# Design review: a nanobody against a Flavobacterium DUF4907 protein

The target is the DUF4907 domain-containing protein of Flavobacterium sp. 9R.

Target sequence: MIINVLTKNCWQNGQQFLKIKYKNGLPALVFAFFLYACSPKKEYQLETIKVNNGWGYTITLGDKTIIKQTIIPVISKEKSFETEKDALKLGTLVVDKLNHDLSPTITKKDIILLAIKI

Starting nanobody, numbered sequentially along the chain: EVQLVESGGGLVQPGGSLRLSCAASGGTSSGSSLGWFRQAPGKEREFVAAIAVDEVMTAYADSVKGRFTISADNSKNTAYLQMNSLKPEDTAVYYCAKLIDFLEHDWGQGTLVTVSS

The two are predicted to dock like this:
Amino acid sequence: MIINVLTKNCWQNGQQFLKIKYKNGLPALVFAFFLYACSPKKEYQLETIKVNNGWGYTITLGDKTIIKQTIIPVISKEKSFETEKDALKLGTLVVDKLNHDLSPTITKKDIILLAIKI
Amino acid sequence: EVQLVESGGGLVQPGGSLRLSCAASGGTSSGSSLGWFRQAPGKEREFVAAIAVDEVMTAYADSVKGRFTISADNSKNTAYLQMNSLKPEDTAVYYCAKLIDFLEHDWGQGTLVTVSS
């Protein structure tokens, strides 16, 4: 089986399928791969945002914002993320949880393991 | 590169206590969170406890809450794990970790804790 096709990305993972040279002329398998890779799936988009006293993030699904997080969750203070990197780290974890059909709930363990500045 | 040296493991009877230490050296160790993980034979490595860089926040696995206490001395770049009321289920190799990112930790070599009659 030959799966080395890189060009366009209805794959949405940044792969290039049409630049890969075909071996042994198996276009049917390549075509089936394209159909599988183009299957509809959830596309969560993470963006960091600047807020008055720091950073936050938004997560959208399609054109709908499903999460807007402007403060660090779980801590007793109302404090925004001190850096864009920290907002991105936590937002990335939330997207990962969503991609695995897990609750996006954040715990103290998550804050500590991500080394979020508090 | 950060070097982590665990100490304090050993053989202890059920109900006993041990104190593990994890000394971090090399690299930029100031401002980093530290954690403890353990791996029992035939099981995956699991989270035990962690302490935030500023020592304000701690977290524990449910199985050790109330029995284990994590602390740190940032002037020495050392984390401690006080383990009380030890059970045979606590038998494992205990690993210290410098917590850099969700997917990226620096690990020590581990220290064996055996809880047995």

All structures and binding changes here are computational predictions, not measurements.

## CDR2 and CDR3 at the target's C-terminal end

Trial 1. As a result of A52F/F102V/H105V, predicted affinity is lost relative to the starting design. In that design, binder F102 rests on target L93 and L114, while binder A52 only grazes target I112 and I118, and binder H105 grazes L113. The variant cannot be placed reliably, so contacts do not explain the loss, and the start remains the parent sequence.

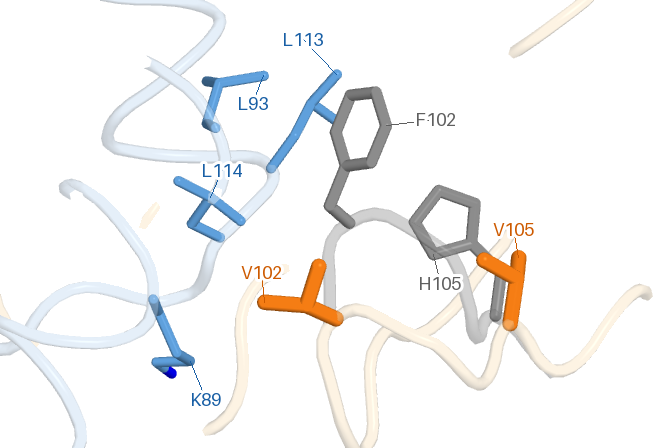
F102V and H105V laid onto the earlier pose near target K89, L93, L113 and L114, with old side chains gray, new ones orange and target residues blue. Each close-up shows one of several predicted models, with close polar atoms joined by dashes; some don't hold up in repeat predictions, and the text doesn't count them.

Trial 2. As far as predicted binding goes, A52I is neutral. The larger side chain turns a glancing touch into packing against target I112 and I118, and binder E55 also reaches I118. The extra contact brings no clear benefit, and A52 stays.

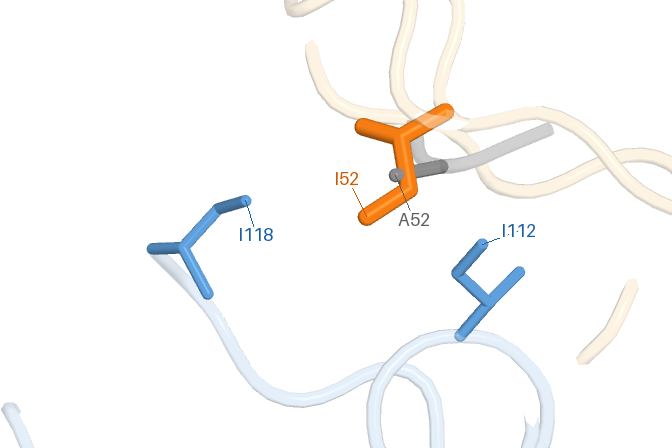
A52I beside target I112 and I118.

Trial 3. The computed affinity conferred by E55V/L99P far exceeds that of the parent sequence. Binder E55 has no steady partner, whereas valine packs on target I118, plausibly a better neighbor for a nonpolar group than for a carboxylate. In CDR3, proline keeps the leucine's contact with target L113 and exchanges I112 for A115.

The surrounding interface shifts too. Binder S33 now lies against target I112 and hydrogen-bonds to its backbone, and framework F37 meets L113. Binder M57 leaves target I75, and binder F102 leaves L93 and L114. Neither mutation is tested alone, so they share the credit, and both are carried forward.

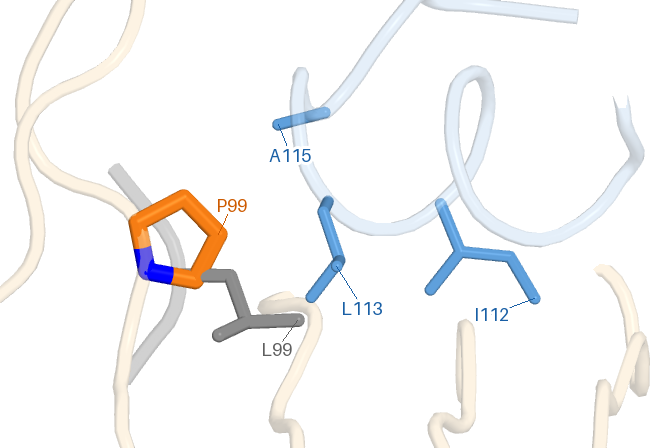
L99P with target I112, L113 and A115.

Trial 4. Adding A52N should make binding no different. Asparagine sits against target I112 just as alanine now does, so a small polar group appears tolerable in this setting. It is not retained.

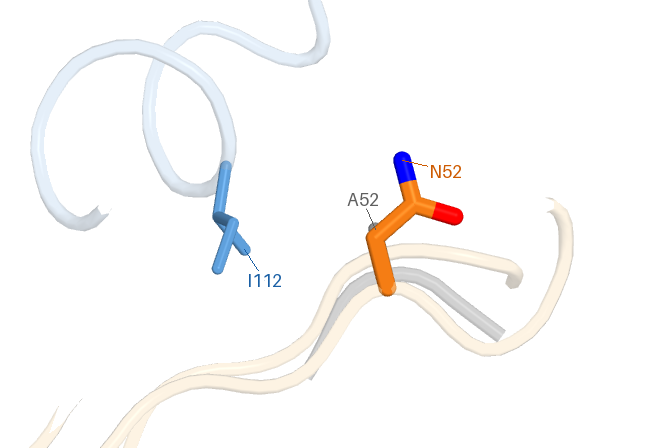
A52N next to target I112.

## CDR3 on the K89 helix and CDR1 along the target backbone

Trial 5. Computed against the parent sequence, F102L is flat for binding. Leucine covers the same target residues as phenylalanine, L88 and K89, suggesting that this contact needs no aromatic ring. Binder S33 picks up target A115 and binder L103 picks up T92, but the parent sequence stands.

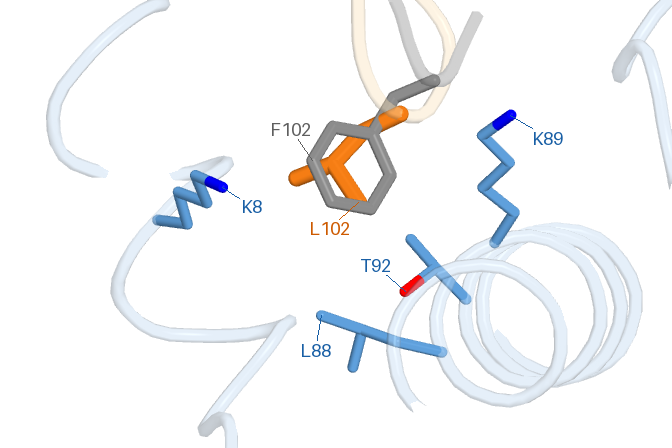
F102L among target K8, L88, K89 and T92.

Trial 6. Once S33R/F102W is made, the modelled interaction is preserved at about the parent sequence's level. Binder S33 hydrogen-bonds only to the backbone of target I112, while arginine reaches the backbones of I111, I112 and I116 and adds packing on A115. Tryptophan keeps target K89 and trades L88 for T92. Meanwhile, binder M57, P99 and L103 lose target I118, L113 and L93, respectively. Gains and losses may cancel, and the pair is not adopted.

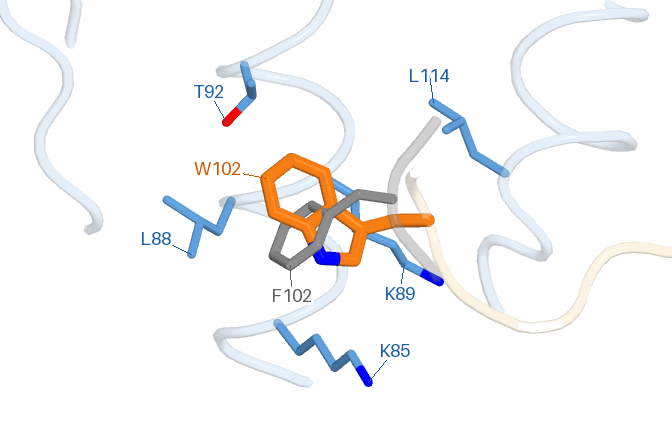
F102W with target K85, L88, K89, T92 and L114.

Trial 7. As a result of S33R alone, predicted affinity is gained. Arginine makes the same backbone hydrogen bonds and packs on target I112 and A115, this time with no losses elsewhere. The target passes from helix into loop here, and helix ends typically expose carbonyl oxygens that suit a long, positively charged donor. The comparison also suggests that W102 offsets this benefit in trial 6. R33 joins the parent sequence.

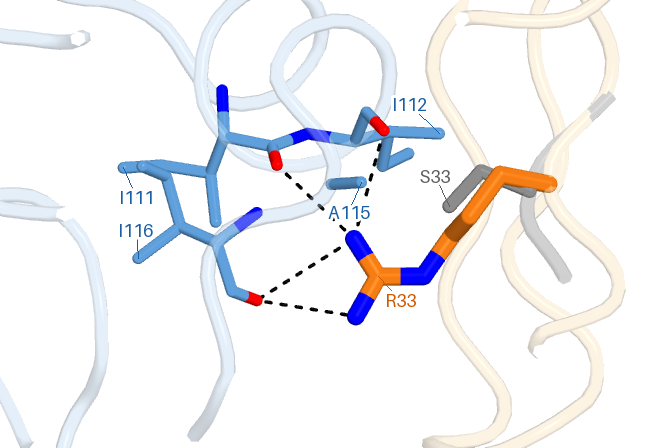
S33R with target I111, I112, A115 and I116.

Trial 8. For predicted binding, R33S/M57L/F102V is strongly detrimental. Serine gives up the hydrogen bonds to target I111 and I116, and leucine lacks methionine's contact with I118. Valine moves off target L88 and onto T92 and L114 while keeping K89, and binder D101 loses its salt bridge to target K85. Undoing S33R probably accounts for part of the drop, though the three effects are not separated. None is kept.

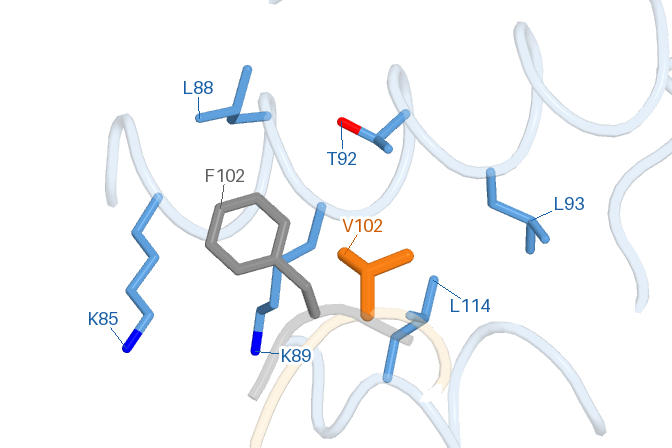
F102V among target K85, L88, K89, T92, L93 and L114.

## CDR2 and its neighbors over I112 and I118

Trial 9. The computed affinity conferred by A52N now trails that of the parent sequence by a wide margin. Asparagine still packs on target I112, but binder R33 loses its hydrogen bonds to the I111 and I112 backbone. Since the same mutation is neutral alongside S33, asparagine likely interferes with the placement of the arginine. Tolerance at one position can depend on its neighbors, and A52 stays.

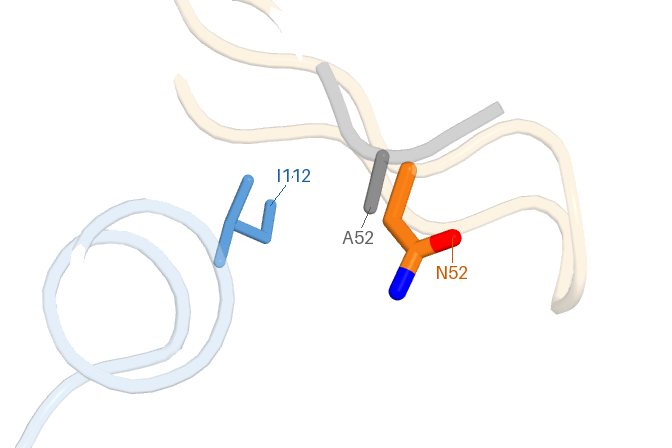
A52N against target I112.

Trial 10. Adding M57L should make binding weaker. Both residues contact target K108 and I112, but only methionine extends to I118. Its longer, unbranched chain seems better able to span the helix and the terminal loop, and it is retained.

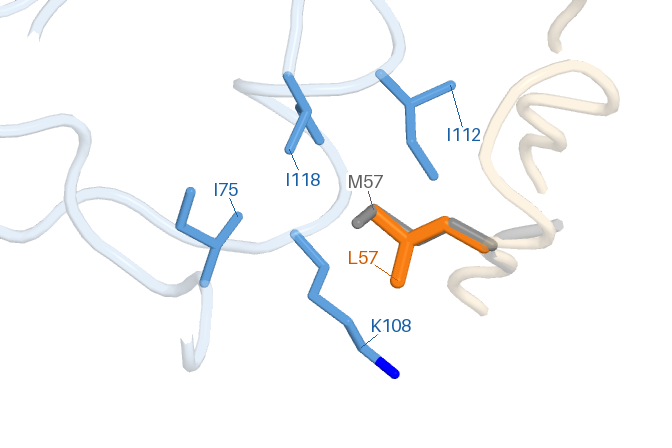
M57L with target I75, K108, I112 and I118.

Trial 11. Computed against the parent sequence, A52N/F102V is strongly negative for binding. No dependable pose emerges, so the fate of the contacts from binder A52 to target I112, and from binder F102 to L88 and K89, is unknown. A52N alone causes a large drop in this background, so the result says little about valine. The pair is discarded.

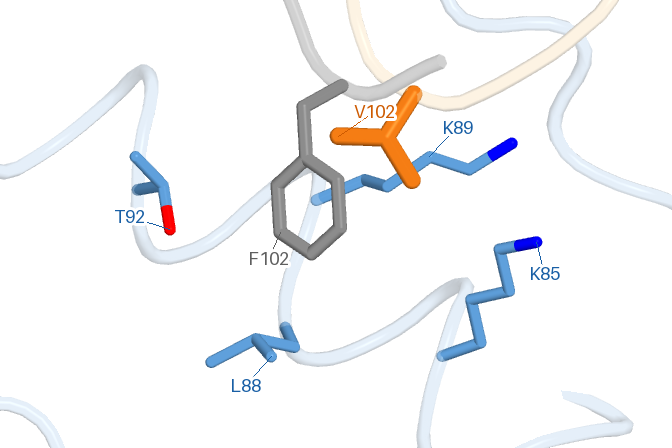
F102V near target K85, L88, K89 and T92.

Trial 12. Once M57L/D101G is made, the modelled interaction is undermined. Leucine again misses target I118, and glycine removes the salt bridge to K85. Binder F102 shifts from target L88 to T92 and L114, and binder R33 stops packing on I112. M57L is unfavorable by itself, which leaves the value of the salt bridge unresolved. Neither mutation advances.

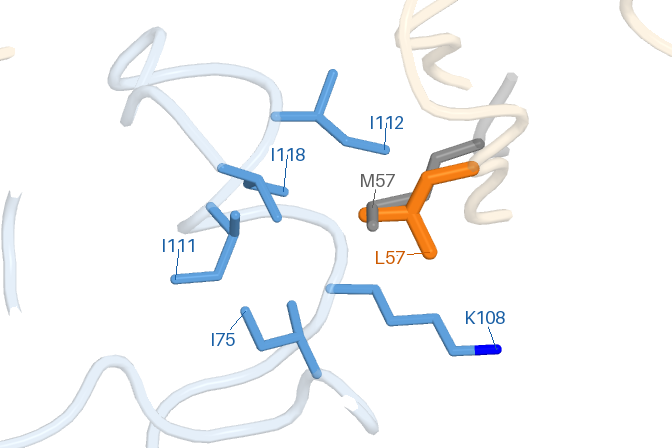
M57L among target I75, K108, I111, I112 and I118.

## CDR1 and CDR3 around L113 and L93

Trial 13. As a result of L34M, predicted affinity is neither gained nor lost. Either side chain makes only marginal contact with target L113, consistent with a position that usually faces the nanobody's core. L34 stays.

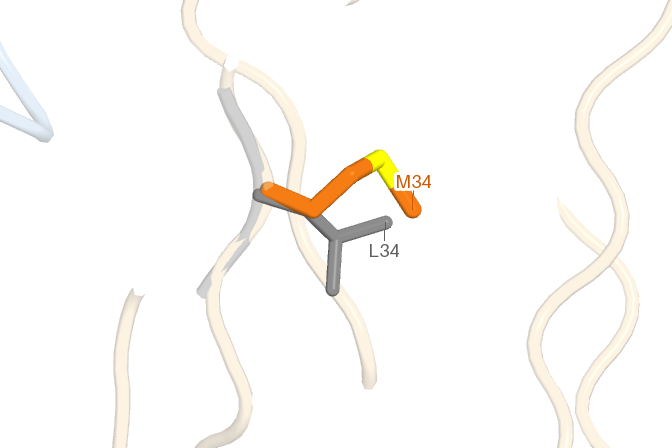
L34M, with no target residue close enough to be drawn.

Trial 14. As far as predicted binding goes, G31S/F102V/H105Y is beneficial. Where binder F102 lies on target L88 and K89, the compact valine settles among K89, T92, L93 and L114, touching both helical segments. Tyrosine packs on target L113, which histidine only brushes, and serine comes into light contact with A115, where glycine has no steady partner.

The salt bridge from binder D101 to target K85 disappears, so it is dispensable in this combination. Better nonpolar packing is a reasonable explanation for the gain, but no mutation is isolated. All three enter the parent sequence.

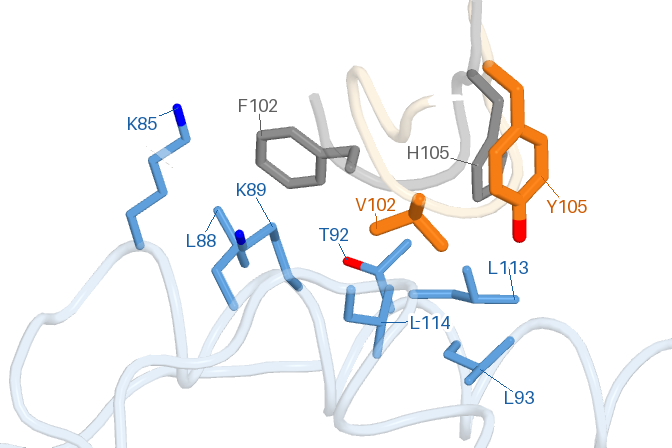
F102V and H105Y with target K85, L88, K89, T92, L93, L113 and L114.

Trial 15. The computed affinity conferred by G35V/D101Q/V102I falls far short of the parent sequence's. Valine at 35 presses on target L113, which glycine only skirts, but binder F37 and A50 both lose that residue, and binder R33 loses its hydrogen bond to I112. This looks like crowding at the center of the interface. Isoleucine also drops target T92 and L93, and glutamine lacks aspartate's faint contact with K89. The set is rejected.

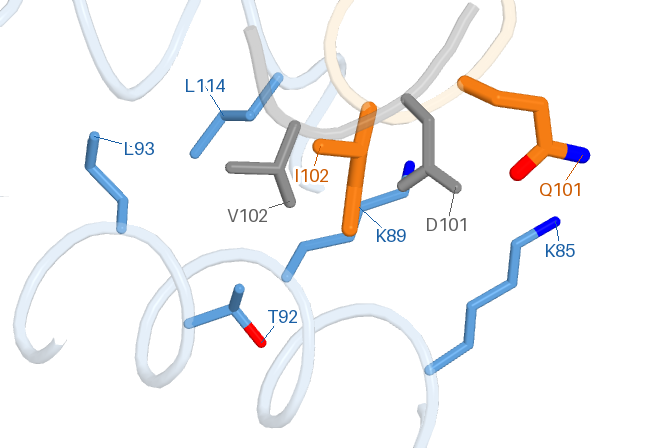
V102I and D101Q near target K85, K89, T92, L93 and L114.

Trial 16. Adding G35E/T58S/Y105F should make binding much weaker. In the parent sequence, binder G35 lies close to target L113, binder Y105 packs on it, and binder T58 skims K108 and I112. The variant has no trustworthy pose to interpret. Forcing a charged side chain next to L113 is one possible cause, but the other two mutations cannot be cleared, and none is kept.

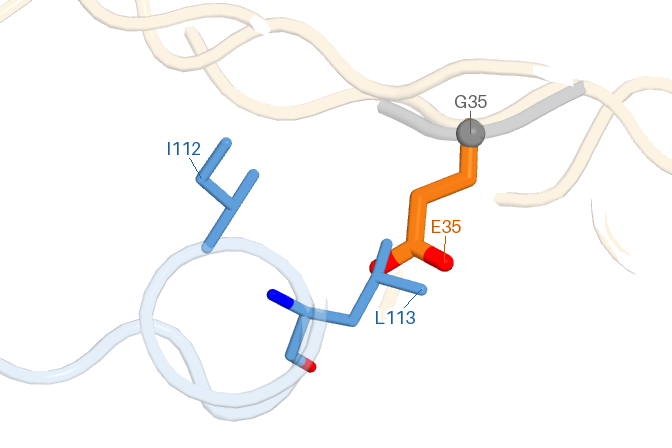
G35E laid onto the earlier pose beside target I112 and L113.

Trial 17. Computed against the parent sequence, S31M/Y105M is negative for binding. Methionine at 105 scarcely reaches target L113, perhaps because a flexible chain replaces a broad ring, and methionine at 31 loses the light touch on A115. Binder V102 also slips off target L93 and L114. A new backbone hydrogen bond from binder T58 to target K108, and contact from binder L103 to T92, do not compensate. S31 and Y105 remain.

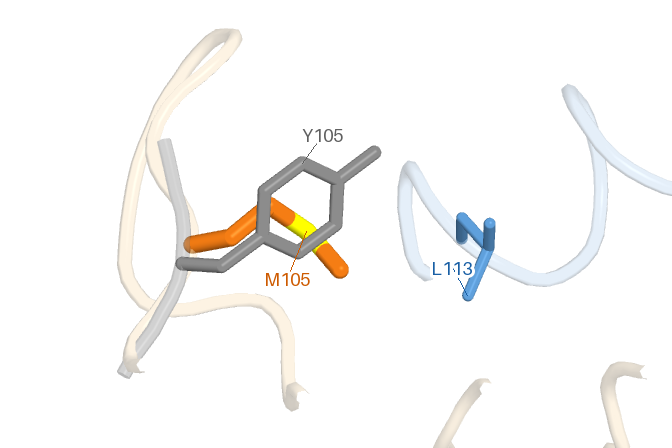
Y105M beside target L113.

Trial 18. Once S31E/V102I is made, the modelled interaction is weakened. Glutamate finds no steady partner in place of serine's slight contact with target A115. Isoleucine keeps target K89 and T92 but loses L93 and L114. Both I102 variants miss L93, suggesting a poorer fit than valine's, though each carries other mutations. The parent sequence is unchanged.

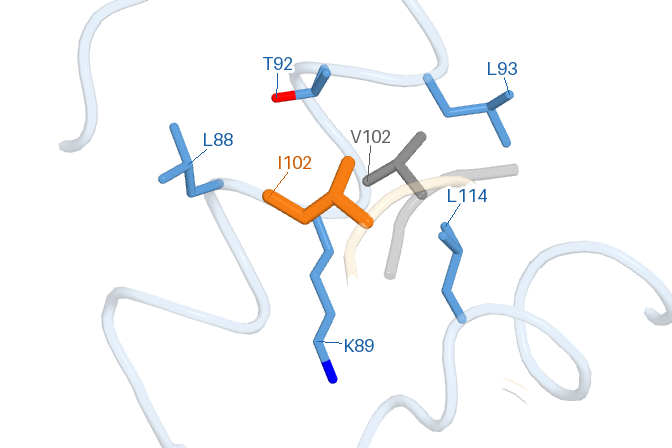
V102I among target L88, K89, T92, L93 and L114.

Trial 19. As a result of A50Y/L103W, predicted affinity is sharply reduced. Binder A50 normally sits against target I112 and L113, and binder L103 against L93. Large aromatics may not fit these occupied spaces, but without a credible pose the cause remains uncertain. Neither is adopted.

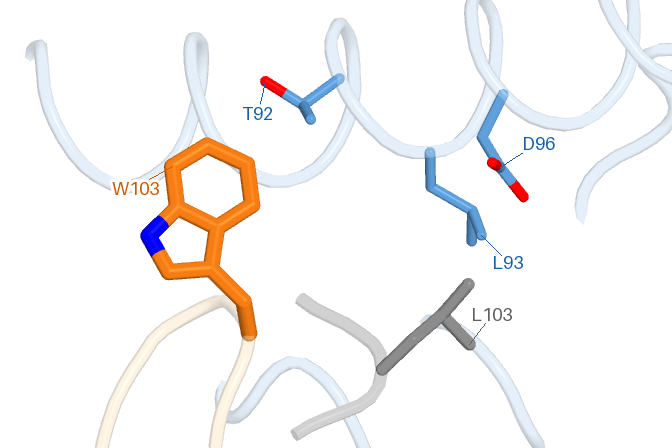
L103W laid onto the earlier pose near target T92, L93 and D96.

## The assembled interface

The best design is that of trial 14, which carries G31S/S33R/E55V/L99P/F102V/H105Y. It is predicted to bind far better than the start, and its interface is modelled with confidence.

Final sequence: EVQLVESGGGLVQPGGSLRLSCAASGGTSSSSRLGWFRQAPGKEREFVAAIAVDVVMTAYADSVKGRFTISADNSKNTAYLQMNSLKPEDTAVYYCAKPIDVLEYDWGQGTLVTVSS

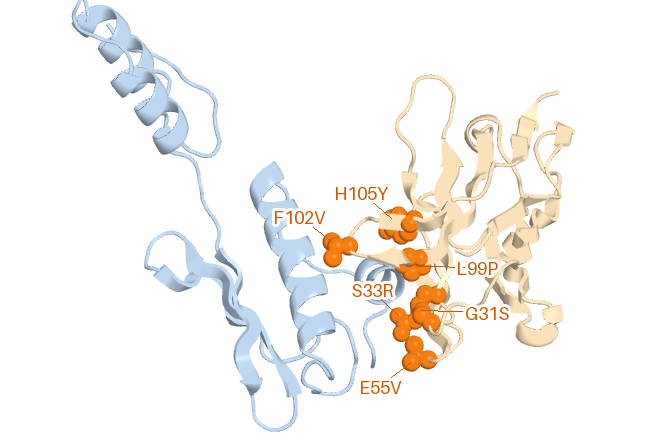
The whole final complex, with the target pale blue, the binder pale orange and the side chains that differ from the start as orange spheres.

## What this target wants

The predictions favor a largely nonpolar surface centered on target I112 and L113. Binder F37, F47, A50, P99 and Y105 surround L113, while A50, A52 and M57 cover I112, and F47 and A59 lie along target K109. Arginine at binder 33 supplies the main polar anchor, hydrogen-bonding to the backbone of target I111, I112 and I116.

Toward target I118, the predictions favor a long, flexible methionine at 57 and a nonpolar valine at 55. Toward K89, T92, L93 and L114, they favor a compact valine at 102, with L103 also on L93. The support for S31, V55, P99, V102 and Y105 comes from combinations, whereas R33 and M57 are tested individually.

The clearest predicted liabilities are leucine at 57 and, when R33 is present, asparagine at 52. On evidence from combined mutations, the predictions also argue for keeping G35 and A50 small and for avoiding tryptophan or isoleucine at 102. An added contact is unlikely to help if it displaces the arginine's hydrogen bonds or the packing around target L113.